The target is cytochrome c from Ketogulonicigenium vulgare, a member of a family of heme proteins that carry electrons. The site is a largely helical patch, with small and nonpolar side chains in the middle and polar and charged ones around the rim. The binder is a helical miniprotein of 65 residues. All structures and binding effects described here are computed, and none has been measured.

Target sequence: MFHGFLNAAGSKVAALSLVIFAAPLAAQDLQPLPFTKAQSIGGGANYQNLCAACHGAQLEGFAAPPLSGDTFGWLDRPASEYHAYLQATMPANAIGTLTDAQVSTIMAFMAEQNGMTPGDTPIPLTAAELEPFKFGQ

Starting binder: SRLSGISPIDKRHYVEAVEPMSDEEKRGFVKFLEERAKRDPEIAPVLAVVEEVGLDGFVELLKAQ

The predicted pose of the binder on its target:
Amino acid sequence: MFHGFLNAAGSKVAALSLVIFAAPLAAQDLQPLPFTKAQSIGGGANYQNLCAACHGAQLEGFAAPPLSGDTFGWLDRPASEYHAYLQATMPANAIGTLTDAQVSTIMAFMAEQNGMTPGDTPIPLTAAELEPFKFGQ
Amino acid sequence: SRLSGISPIDKRHYVEAVEPMSDEEKRGFVKFLEERAKRDPEIAPVLAVVEEVGLDGFVELLKAQ
Repeated sequence: MFHGFLNAAGSKVAALSLVIFAAPLAAQDLQPLPFTKAQSIGGGANYQNLCAACHGAQLEGFAAPPLSGDTFGWLDRPASEYHAYLQATMPANAIGTLTDAQVSTIMAFMAEQNGMTPGDTPIPLTAAELEPFKFGQ
Repeated sequence: SRLSGISPIDKRHYVEAVEPMSDEEKRGFVKFLEERAKRDPEIAPVLAVVEEVGLDGFVELLKAQ
């Protein structure tokens, strides 16, 4: 008389839903800002059209503050914060008119004018996609 | 070839940057390309093609690669 194994593991294994909450990255080690030559060139055109009348063609300031040098306080801060700030507040005479792409390419131009180097990775176009990055290298 | 001075990765970046532009933005892009070429010799091959065939023509040549 042979009876096989009584392995009644009542194995309705409830699916282990392992929910891993990753810590937010934005407050820690932000990555260097990526942008390309093409984006900086396009951003320069957008800057001239939309920003230079107030901020100067060389970011030197005129009716509005300089966008380069020691008085420009956004360098090495979160890139997503500056993208959101620009889109929410600029141009001061036409708030709400900048697209995500215009803001990001203007940031690429400003980055290069502030001494950053273009590379092979494009700047992301939305503030959300910029969360891993600082406005700096 | 007309495009031999332009790296493959730069070709993709130019297509991606220019394709969504308005006509006003394209005119500004050409102006800034001319200014950049004065100080960046890697831009000279790009500008030479754009001067020959226009910016739209340049993008079409790149896409045909």

Below, spelled-out residue names belong to the binder and three-letter names to the target. At the start, the binder's second helix lies across Ile41, Gly42, Gly44 and Ala45, its first helix reaches Thr36, Ala38 and Asp120, and two acidic side chains pair with Lys37. Each candidate is made from and compared with the parent sequence, the best design up to that point.

## Candidate 1: positions 24, 32 and 42

The substitutions are glutamate 24 to aspartate, phenylalanine 32 to threonine and glutamate 42 to glutamine. In the parent, glutamate 24 grazes Asn49, the phenylalanine ring rests on Gly44, Ala45, Gln48 and Phe109, and glutamate 42 forms a salt bridge with Lys37. Predicted binding is much weaker, and no reliable binding arrangement emerges. Losing a broad nonpolar contact and a charge pair together may be more than this parent tolerates.

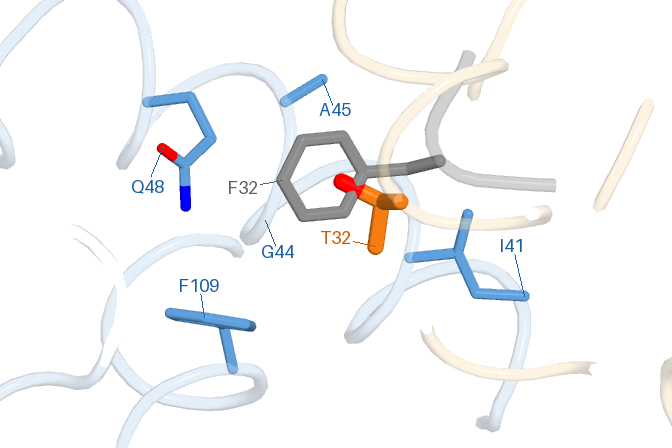
Phenylalanine 32 to threonine near Gly44, Ala45 and Phe109, with the old side chain gray, the new one orange and target residues blue. Dashes in these pictures mark polar contacts in a single prediction; the text follows the consensus of the predictions, so the two can differ.

## Candidate 2: position 25

Glutamate 25, which hydrogen-bonds to Gln102, is changed to threonine. This is a far poorer predicted binder, with no dependable position on the target. Threonine is probably too short to reach Gln102, and this parent may have little to make up for the loss.

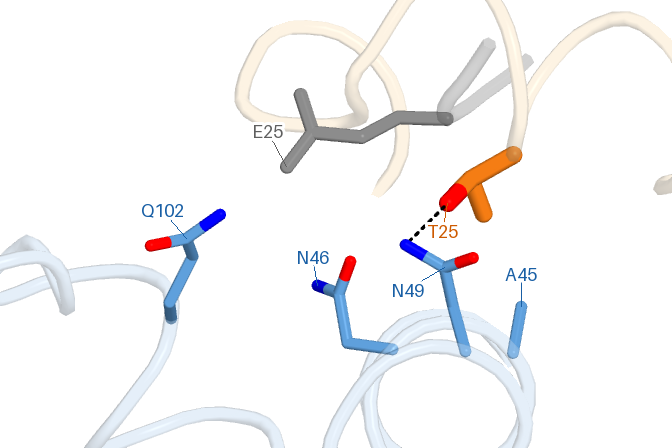
Glutamate 25 to threonine, with Ala45, Asn49 and Gln102.

## Candidate 3: position 28

The substitution is glycine 28 to tyrosine, at a spot that only brushes Ala45. It is expected to hurt. The new ring does lie against Ala45, Gln48 and Asn49, and isoleucine 43 gains contact with Lys37, so the contacts do not explain the decline.

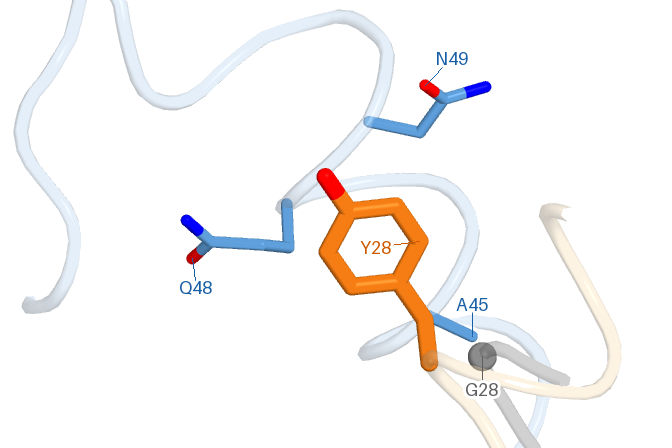
Glycine 28 to tyrosine, with Ala45, Gln48 and Asn49.

## Candidate 4: positions 32, 40 and 42

This candidate combines phenylalanine 32 to methionine, aspartate 40 to glutamate and glutamate 42 to arginine. The ring covers the patch around Gly44, and both acids pair with Lys37. The combination is predicted to be strongly deleterious, and its placement is uncertain. Arginine could repel Lys37, though its effect cannot be separated from the others.

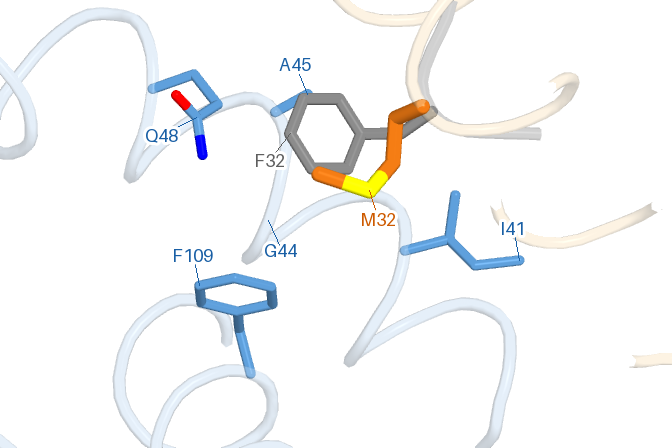
Phenylalanine 32 to methionine, with Gly44, Ala45 and Phe109.

## Candidate 5: positions 29, 33 and 36

Here the substitutions are phenylalanine 29 to methionine, leucine 33 to tyrosine and arginine 36 to lysine. All three original residues touch Ile41, with the phenylalanine also covering Gly42 and the arginine pairing with Glu112. The candidate is predicted to bind much more weakly. No trustworthy complex results, perhaps because so much of the packing around Ile41 changes at once.

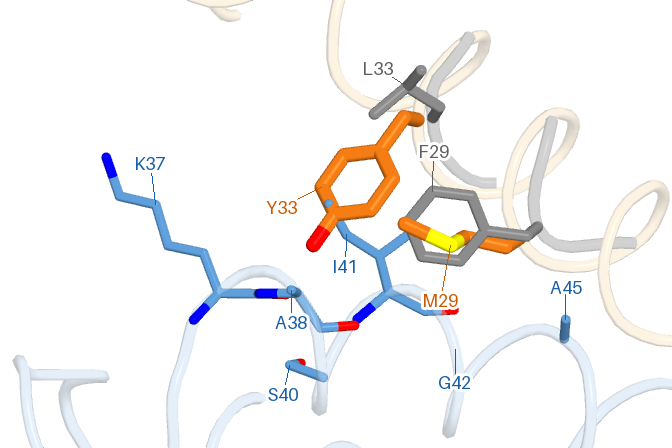
Phenylalanine 29 to methionine and leucine 33 to tyrosine, overlaid on the parent's pose near Ile41 and Gly42.

## Candidate 6: positions 9, 32 and 36

Isoleucine 9 to valine accompanies phenylalanine 32 to valine and arginine 36 to isoleucine. The original residues contact Asp120, the Gly44 patch, and Ile41 and Glu112, respectively. Predicted binding falls sharply, leaving no well-defined complex. All three side chains shrink, which probably thins the interface, and isoleucine has no polar group to offer Glu112.

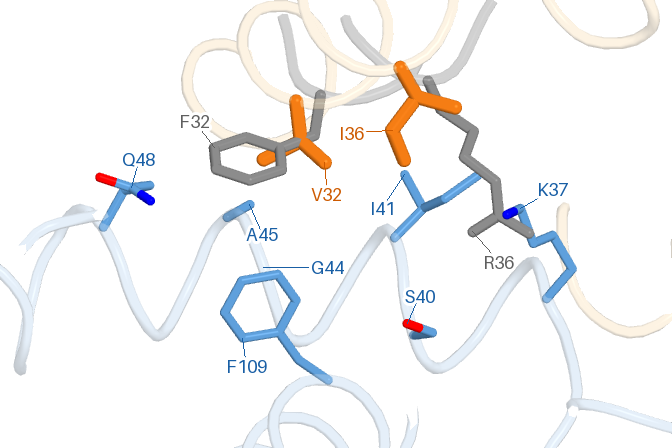
Phenylalanine 32 to valine and arginine 36 to isoleucine, with Ile41, Gly44 and Phe109.

## Candidate 7: positions 17, 29 and 40

The changes are alanine 17 to tyrosine, phenylalanine 29 to leucine and aspartate 40 to glutamine. Alanine sits against Ala38, phenylalanine covers Ile41 and Gly42, and aspartate pairs with Lys37. Together they are expected to hurt badly, and the binder cannot be placed with confidence. Crowding near Ala38 and reduced cover over Gly42 are both possible causes.

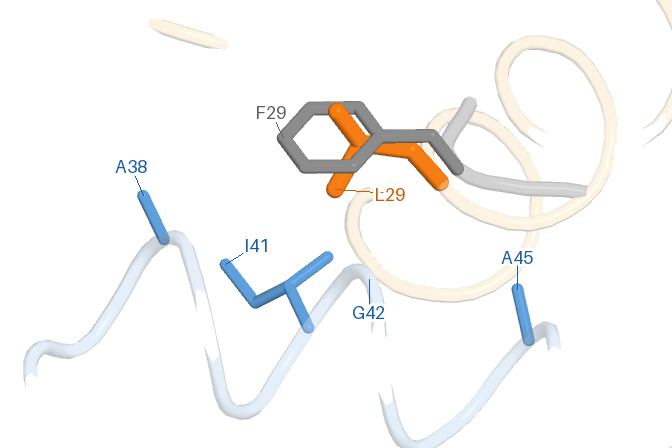
Phenylalanine 29 to leucine, overlaid on the parent's pose beside Ile41 and Gly42.

## Candidate 8: position 32

The sole substitution is phenylalanine 32 to asparagine, replacing the ring that spans Gly44, Ala45, Gln48 and Phe109. Predicted binding is weaker. Asparagine stays against Gly44 and Ala45 and hydrogen-bonds to the Gly44 backbone, but reaches neither Gln48 nor Phe109. The binder shifts, with aspartate 10 gaining a hydrogen bond to Thr36 and histidine 13 losing its bond to the Asp120 backbone. This parent seems to rely on the ring's breadth.

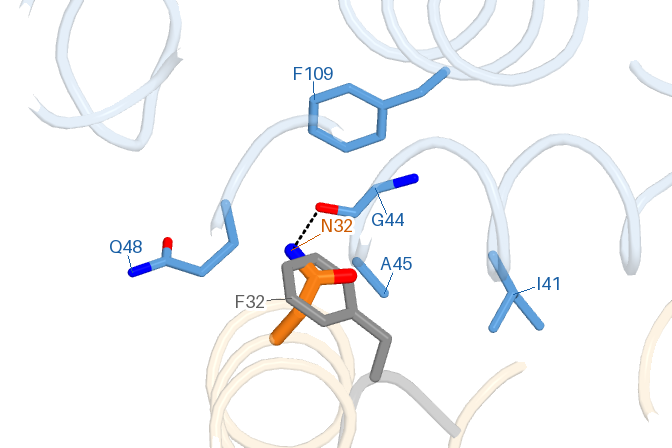
Phenylalanine 32 to asparagine, with Gly44, Ala45, Gln48 and Phe109.

## Candidate 9: positions 29, 32 and 42

Phenylalanine 29 to leucine joins phenylalanine 32 to asparagine and glutamate 42 to threonine. The two rings cover the central helix of the site, and the glutamate pairs with Lys37. The result is a much poorer predicted binder with no settled orientation. Since asparagine alone costs less, one or both of the other substitutions apparently add to the damage.

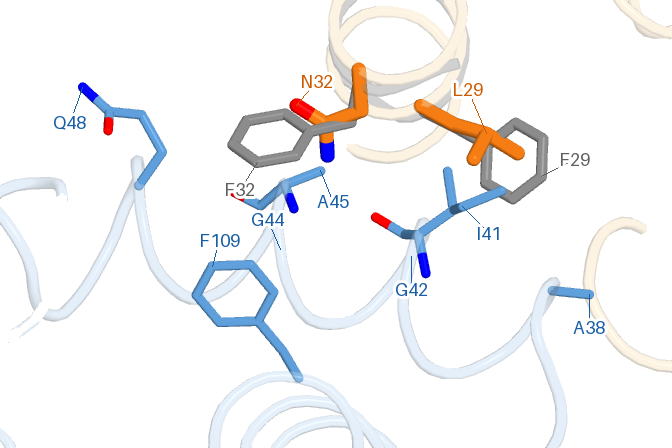
Phenylalanine 32 to asparagine and phenylalanine 29 to leucine, overlaid on the parent's pose near Ile41, Gly42 and Gly44.

## Candidate 10: position 28

Glycine 28 to methionine adds a flexible side chain where the parent scarcely meets Ala45. It is predicted to be highly deleterious. Methionine touches Gln48 and glutamate 25 reaches Asn49, but histidine 13 loses its hold on Asp120. Added bulk here may disturb the far side of this parent's interface.

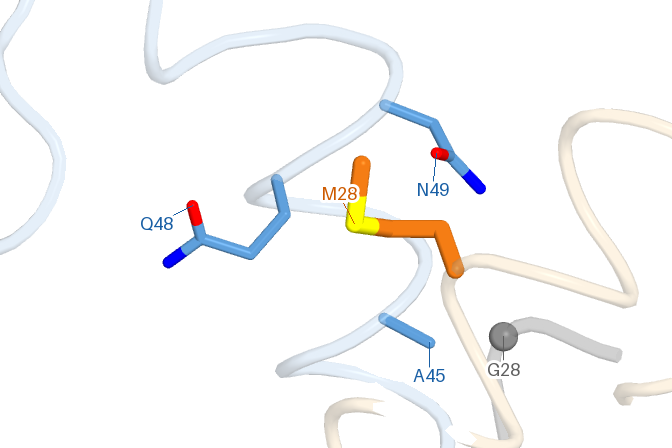
Glycine 28 to methionine, with Ala45, Gln48 and Asn49.

## Candidate 11: position 10

The substitution is aspartate 10 to glutamate. The aspartate lies close to Asp120, another negative charge. This candidate is predicted to bind more tightly and becomes the parent sequence. Glutamate makes only glancing contact with Lys37, but it is no longer next to Asp120. The longer side chain probably relieves repulsion by carrying its charge elsewhere.

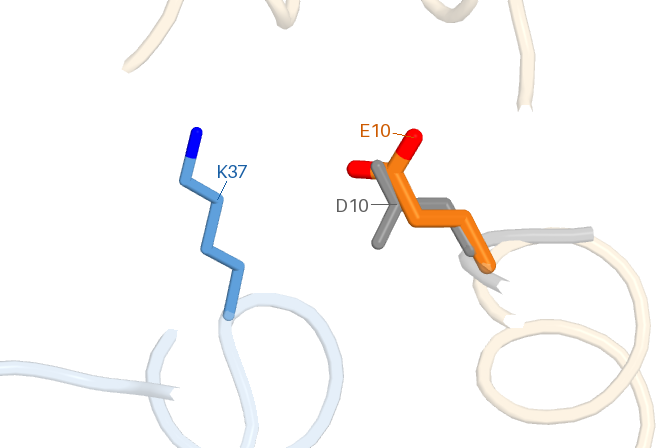
Aspartate 10 to glutamate, with Lys37.

## Candidate 12: positions 9, 29 and 40

This candidate carries isoleucine 9 to methionine, phenylalanine 29 to methionine and aspartate 40 to glutamate. The old residues meet Asp120, Ile41 and Gly42, and Lys37, respectively. It is a poorer predicted binder. Every replacement keeps the same partners, and methionine 21 gains Gly42, so the contacts give no clear reason. More flexible side chains may cost more to hold in place.

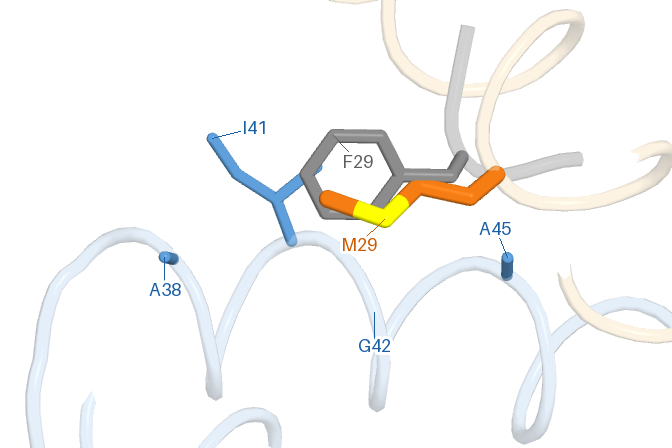
Phenylalanine 29 to methionine, with Ile41 and Gly42.

## Candidate 13: positions 13, 32 and 43

The substitutions are histidine 13 to tryptophan, phenylalanine 32 to glutamine and isoleucine 43 to tyrosine. Histidine contacts Thr36 and Asp120, phenylalanine spans Ile41, Gly44, Ala45, Gln48 and Phe109, and isoleucine touches Lys37. Predicted binding is far weaker. Tryptophan adds Lys37 and Gly119, tyrosine adds Ile41, and arginine 36 gains Ser40. However, glutamine misses Gln48 and Phe109, and aspartate 40 loses its salt bridge with Lys37. These losses may outweigh the gains.

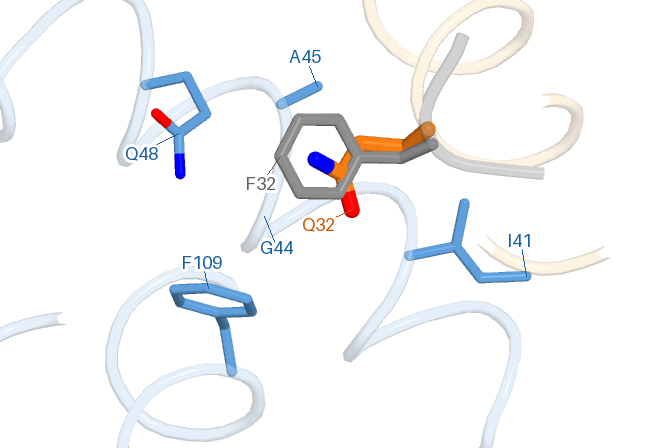
Phenylalanine 32 to glutamine, with Ile41, Gly44, Ala45 and Phe109.

## Candidate 14: positions 24, 29 and 40

Glutamate 24 to aspartate comes with phenylalanine 29 to methionine and aspartate 40 to alanine. These positions skim Asn49, cover Ile41 and Gly42, and pair with Lys37, respectively. The set is expected to hurt greatly and yields no credible complex. Besides the loss of the ring, alanine may be too small to offer Lys37 anything in place of the salt bridge.

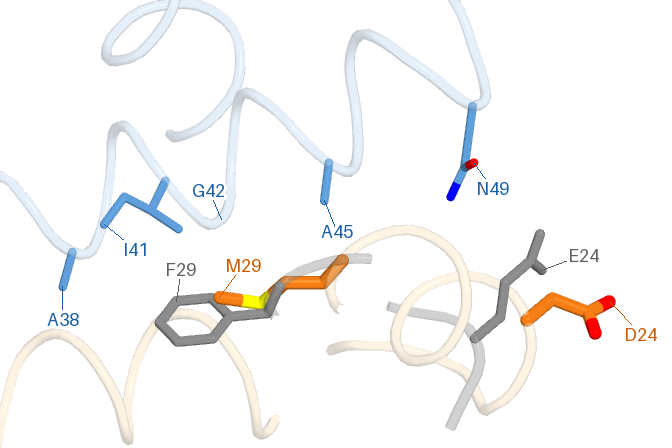
Phenylalanine 29 to methionine and glutamate 24 to aspartate, with Ile41, Gly42 and Asn49.

## Candidate 15: positions 14, 32 and 42

The changes are tyrosine 14 to aspartate, phenylalanine 32 to valine and glutamate 42 to tryptophan. The tyrosine rests on Ala38, the phenylalanine covers the Gly44 patch, and the glutamate pairs with Lys37. The candidate is predicted to bind far more weakly, and where it would sit is unclear. Stripping aromatic cover from two helices is a plausible cause.

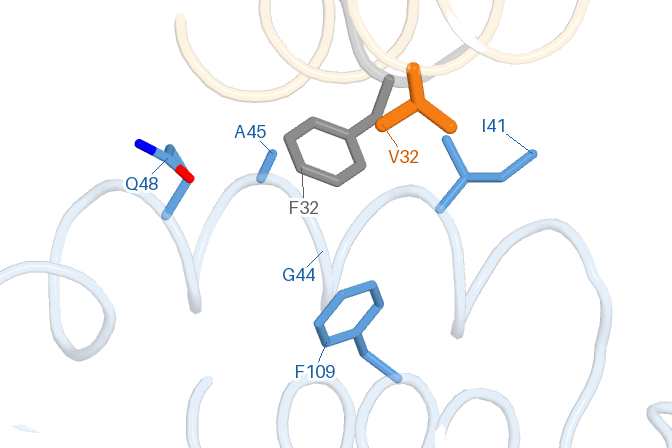
Phenylalanine 32 to valine, overlaid on the parent's pose near Ile41, Gly44 and Phe109.

## Candidate 16: positions 25, 28 and 36

This candidate combines glutamate 25 to threonine, glycine 28 to tyrosine and arginine 36 to tyrosine. Glutamate now only skims Asn46 and Gln102, and glycine brushes Ala45. Arginine touches Ile41 and pairs with Glu112, but sits near the similarly charged Lys37. Predicted binding is stronger, and all three substitutions are carried forward.

Threonine 25 lies on Ala45 and hydrogen-bonds to Asn49, while tyrosine 28 covers Ala45, Gln48 and Asn49. Tyrosine 36 contacts Lys37, Ile41 and Glu112, hydrogen-bonding to the last without bringing a positive charge near Lys37. The first helix loosens from Asp120, and histidine 13 gains Pro122. The first two substitutions each lowered predicted binding alone in the starting design, so their value appears to depend on each other, on tyrosine 36 or on glutamate 10.

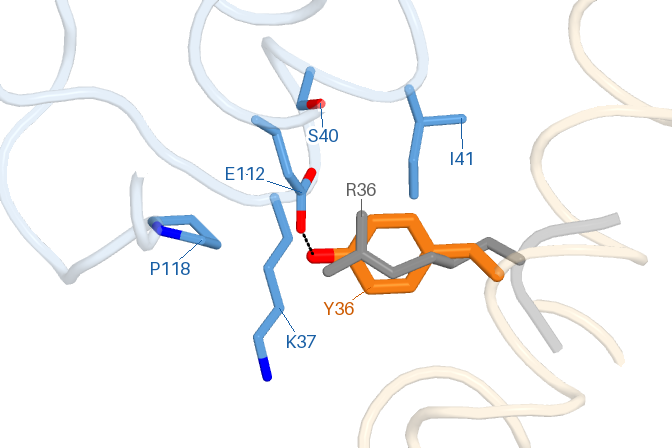
Arginine 36 to tyrosine, with Lys37, Ile41 and Glu112.

## Candidate 17: positions 32, 39 and 40

The substitutions are phenylalanine 32 to threonine, arginine 39 to histidine and aspartate 40 to methionine. The ring covers Gly44, Ala45, Gln48 and Phe109, while arginine and aspartate form salt bridges with Glu112 and Lys37, respectively. The combination is predicted to be beneficial and becomes the parent sequence.

Threonine fits against Ile41 and Gly44, histidine hydrogen-bonds to Glu112, and methionine stretches across Lys37, Glu112 and Pro118. Glutamate 10 gains hydrogen bonds to Thr36 and the backbone of Lys37 and Ala38, while glutamate 42 loses its salt bridge. No single substitution can be credited, but with tyrosines at 28 and 36, the ring between them may have become dispensable.

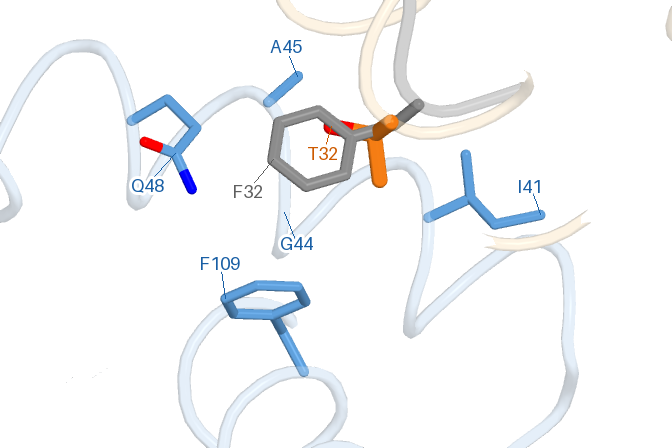
Phenylalanine 32 to threonine, with Ile41, Gly44 and Phe109.

## Candidate 18: positions 28, 42 and 43

Tyrosine 28 to tryptophan is paired with glutamate 42 to asparagine and isoleucine 43 to leucine. The tyrosine covers Ala45, Gln48 and Asn49, the other two touch Lys37, and isoleucine also meets Ile41. This is a much poorer predicted binder. Tryptophan and leucine keep the same partners, while asparagine has no lasting contact. Losing the acidic neighbor of Lys37 may matter, as may subtler changes in fit.

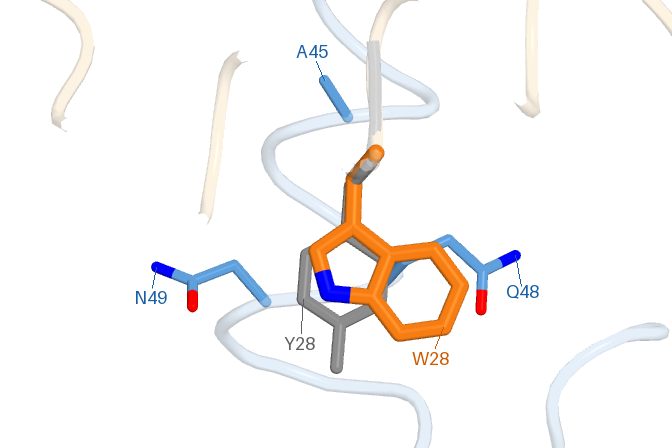
Tyrosine 28 to tryptophan, with Ala45, Gln48 and Asn49.

## Candidate 19: positions 17, 31 and 45

The changes are alanine 17 to glutamine, lysine 31 to arginine and proline 45 to glutamate. Alanine lightly touches Gly42, and the others make no consistent target contact. Predicted binding is much weaker, with no reliable placement. The contacts explain little, though glutamine could crowd the interface, or replacing proline could alter the third helix.

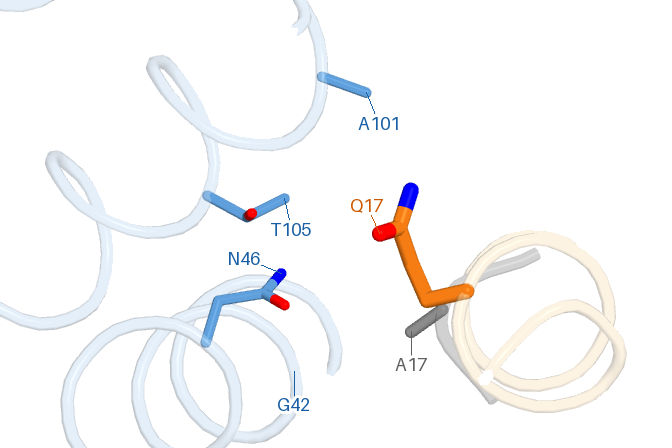
Alanine 17 to glutamine, with Gly42, Asn46, Ala101 and Thr105.

## What the target wants

The best design is candidate 17, which also inherits the substitutions of candidates 11 and 16. It is a far better predicted binder than the start, with a confidently modelled interface.

Final binder: SRLSGISPIEKRHYVEAVEPMSDETKRYFVKTLEEYAKHMPEIAPVLAVVEEVGLDGFVELLKAQ

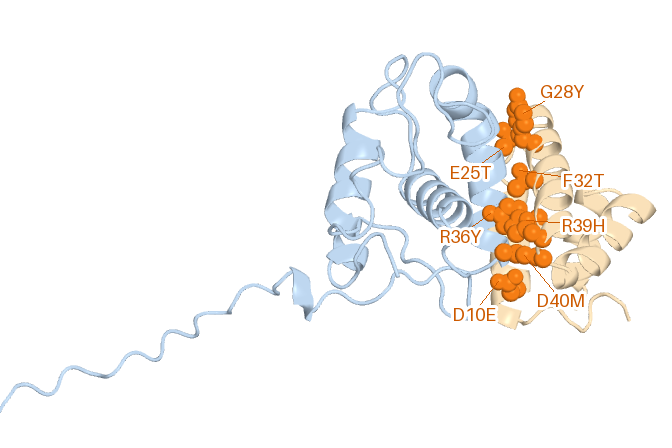
The final complex, with the target pale blue, the binder pale orange and side chains that differ from the start as orange spheres.

The predictions favor broad nonpolar and aromatic cover over the stretch from Ile41 to Ala45, where the glycines leave room for close approach. Phenylalanine 29 lies at the center, supported by methionine 21, leucine 33 and isoleucine 43, while tyrosine 14 covers Ala38. Position 32 favors phenylalanine in the early parents, but accommodates threonine in a design with tyrosines at 28 and 36.

At the rim, the predictions favor side chains that both pack and hydrogen-bond: glutamate 10 at Thr36 and the neighboring backbone, threonine 25 at Asn49, tyrosine 36 at Ser40 and Glu112, and histidine 39 at Glu112. Histidine 13 rests on Gln39 and Pro122, and methionine 40 and glutamate 42 lie against Lys37. The best design needs none of the starting salt bridges.

The predictions argue against placing like charges beside Asp120 or Lys37. Every candidate that replaces phenylalanine 29 or glutamate 42, or enlarges alanine 17, also fares worse, although none of those changes is tested alone. Positions 25, 28, 32 and 36 are best considered together, since a substitution expected to hurt in one setting can belong to a better predicted binder in another.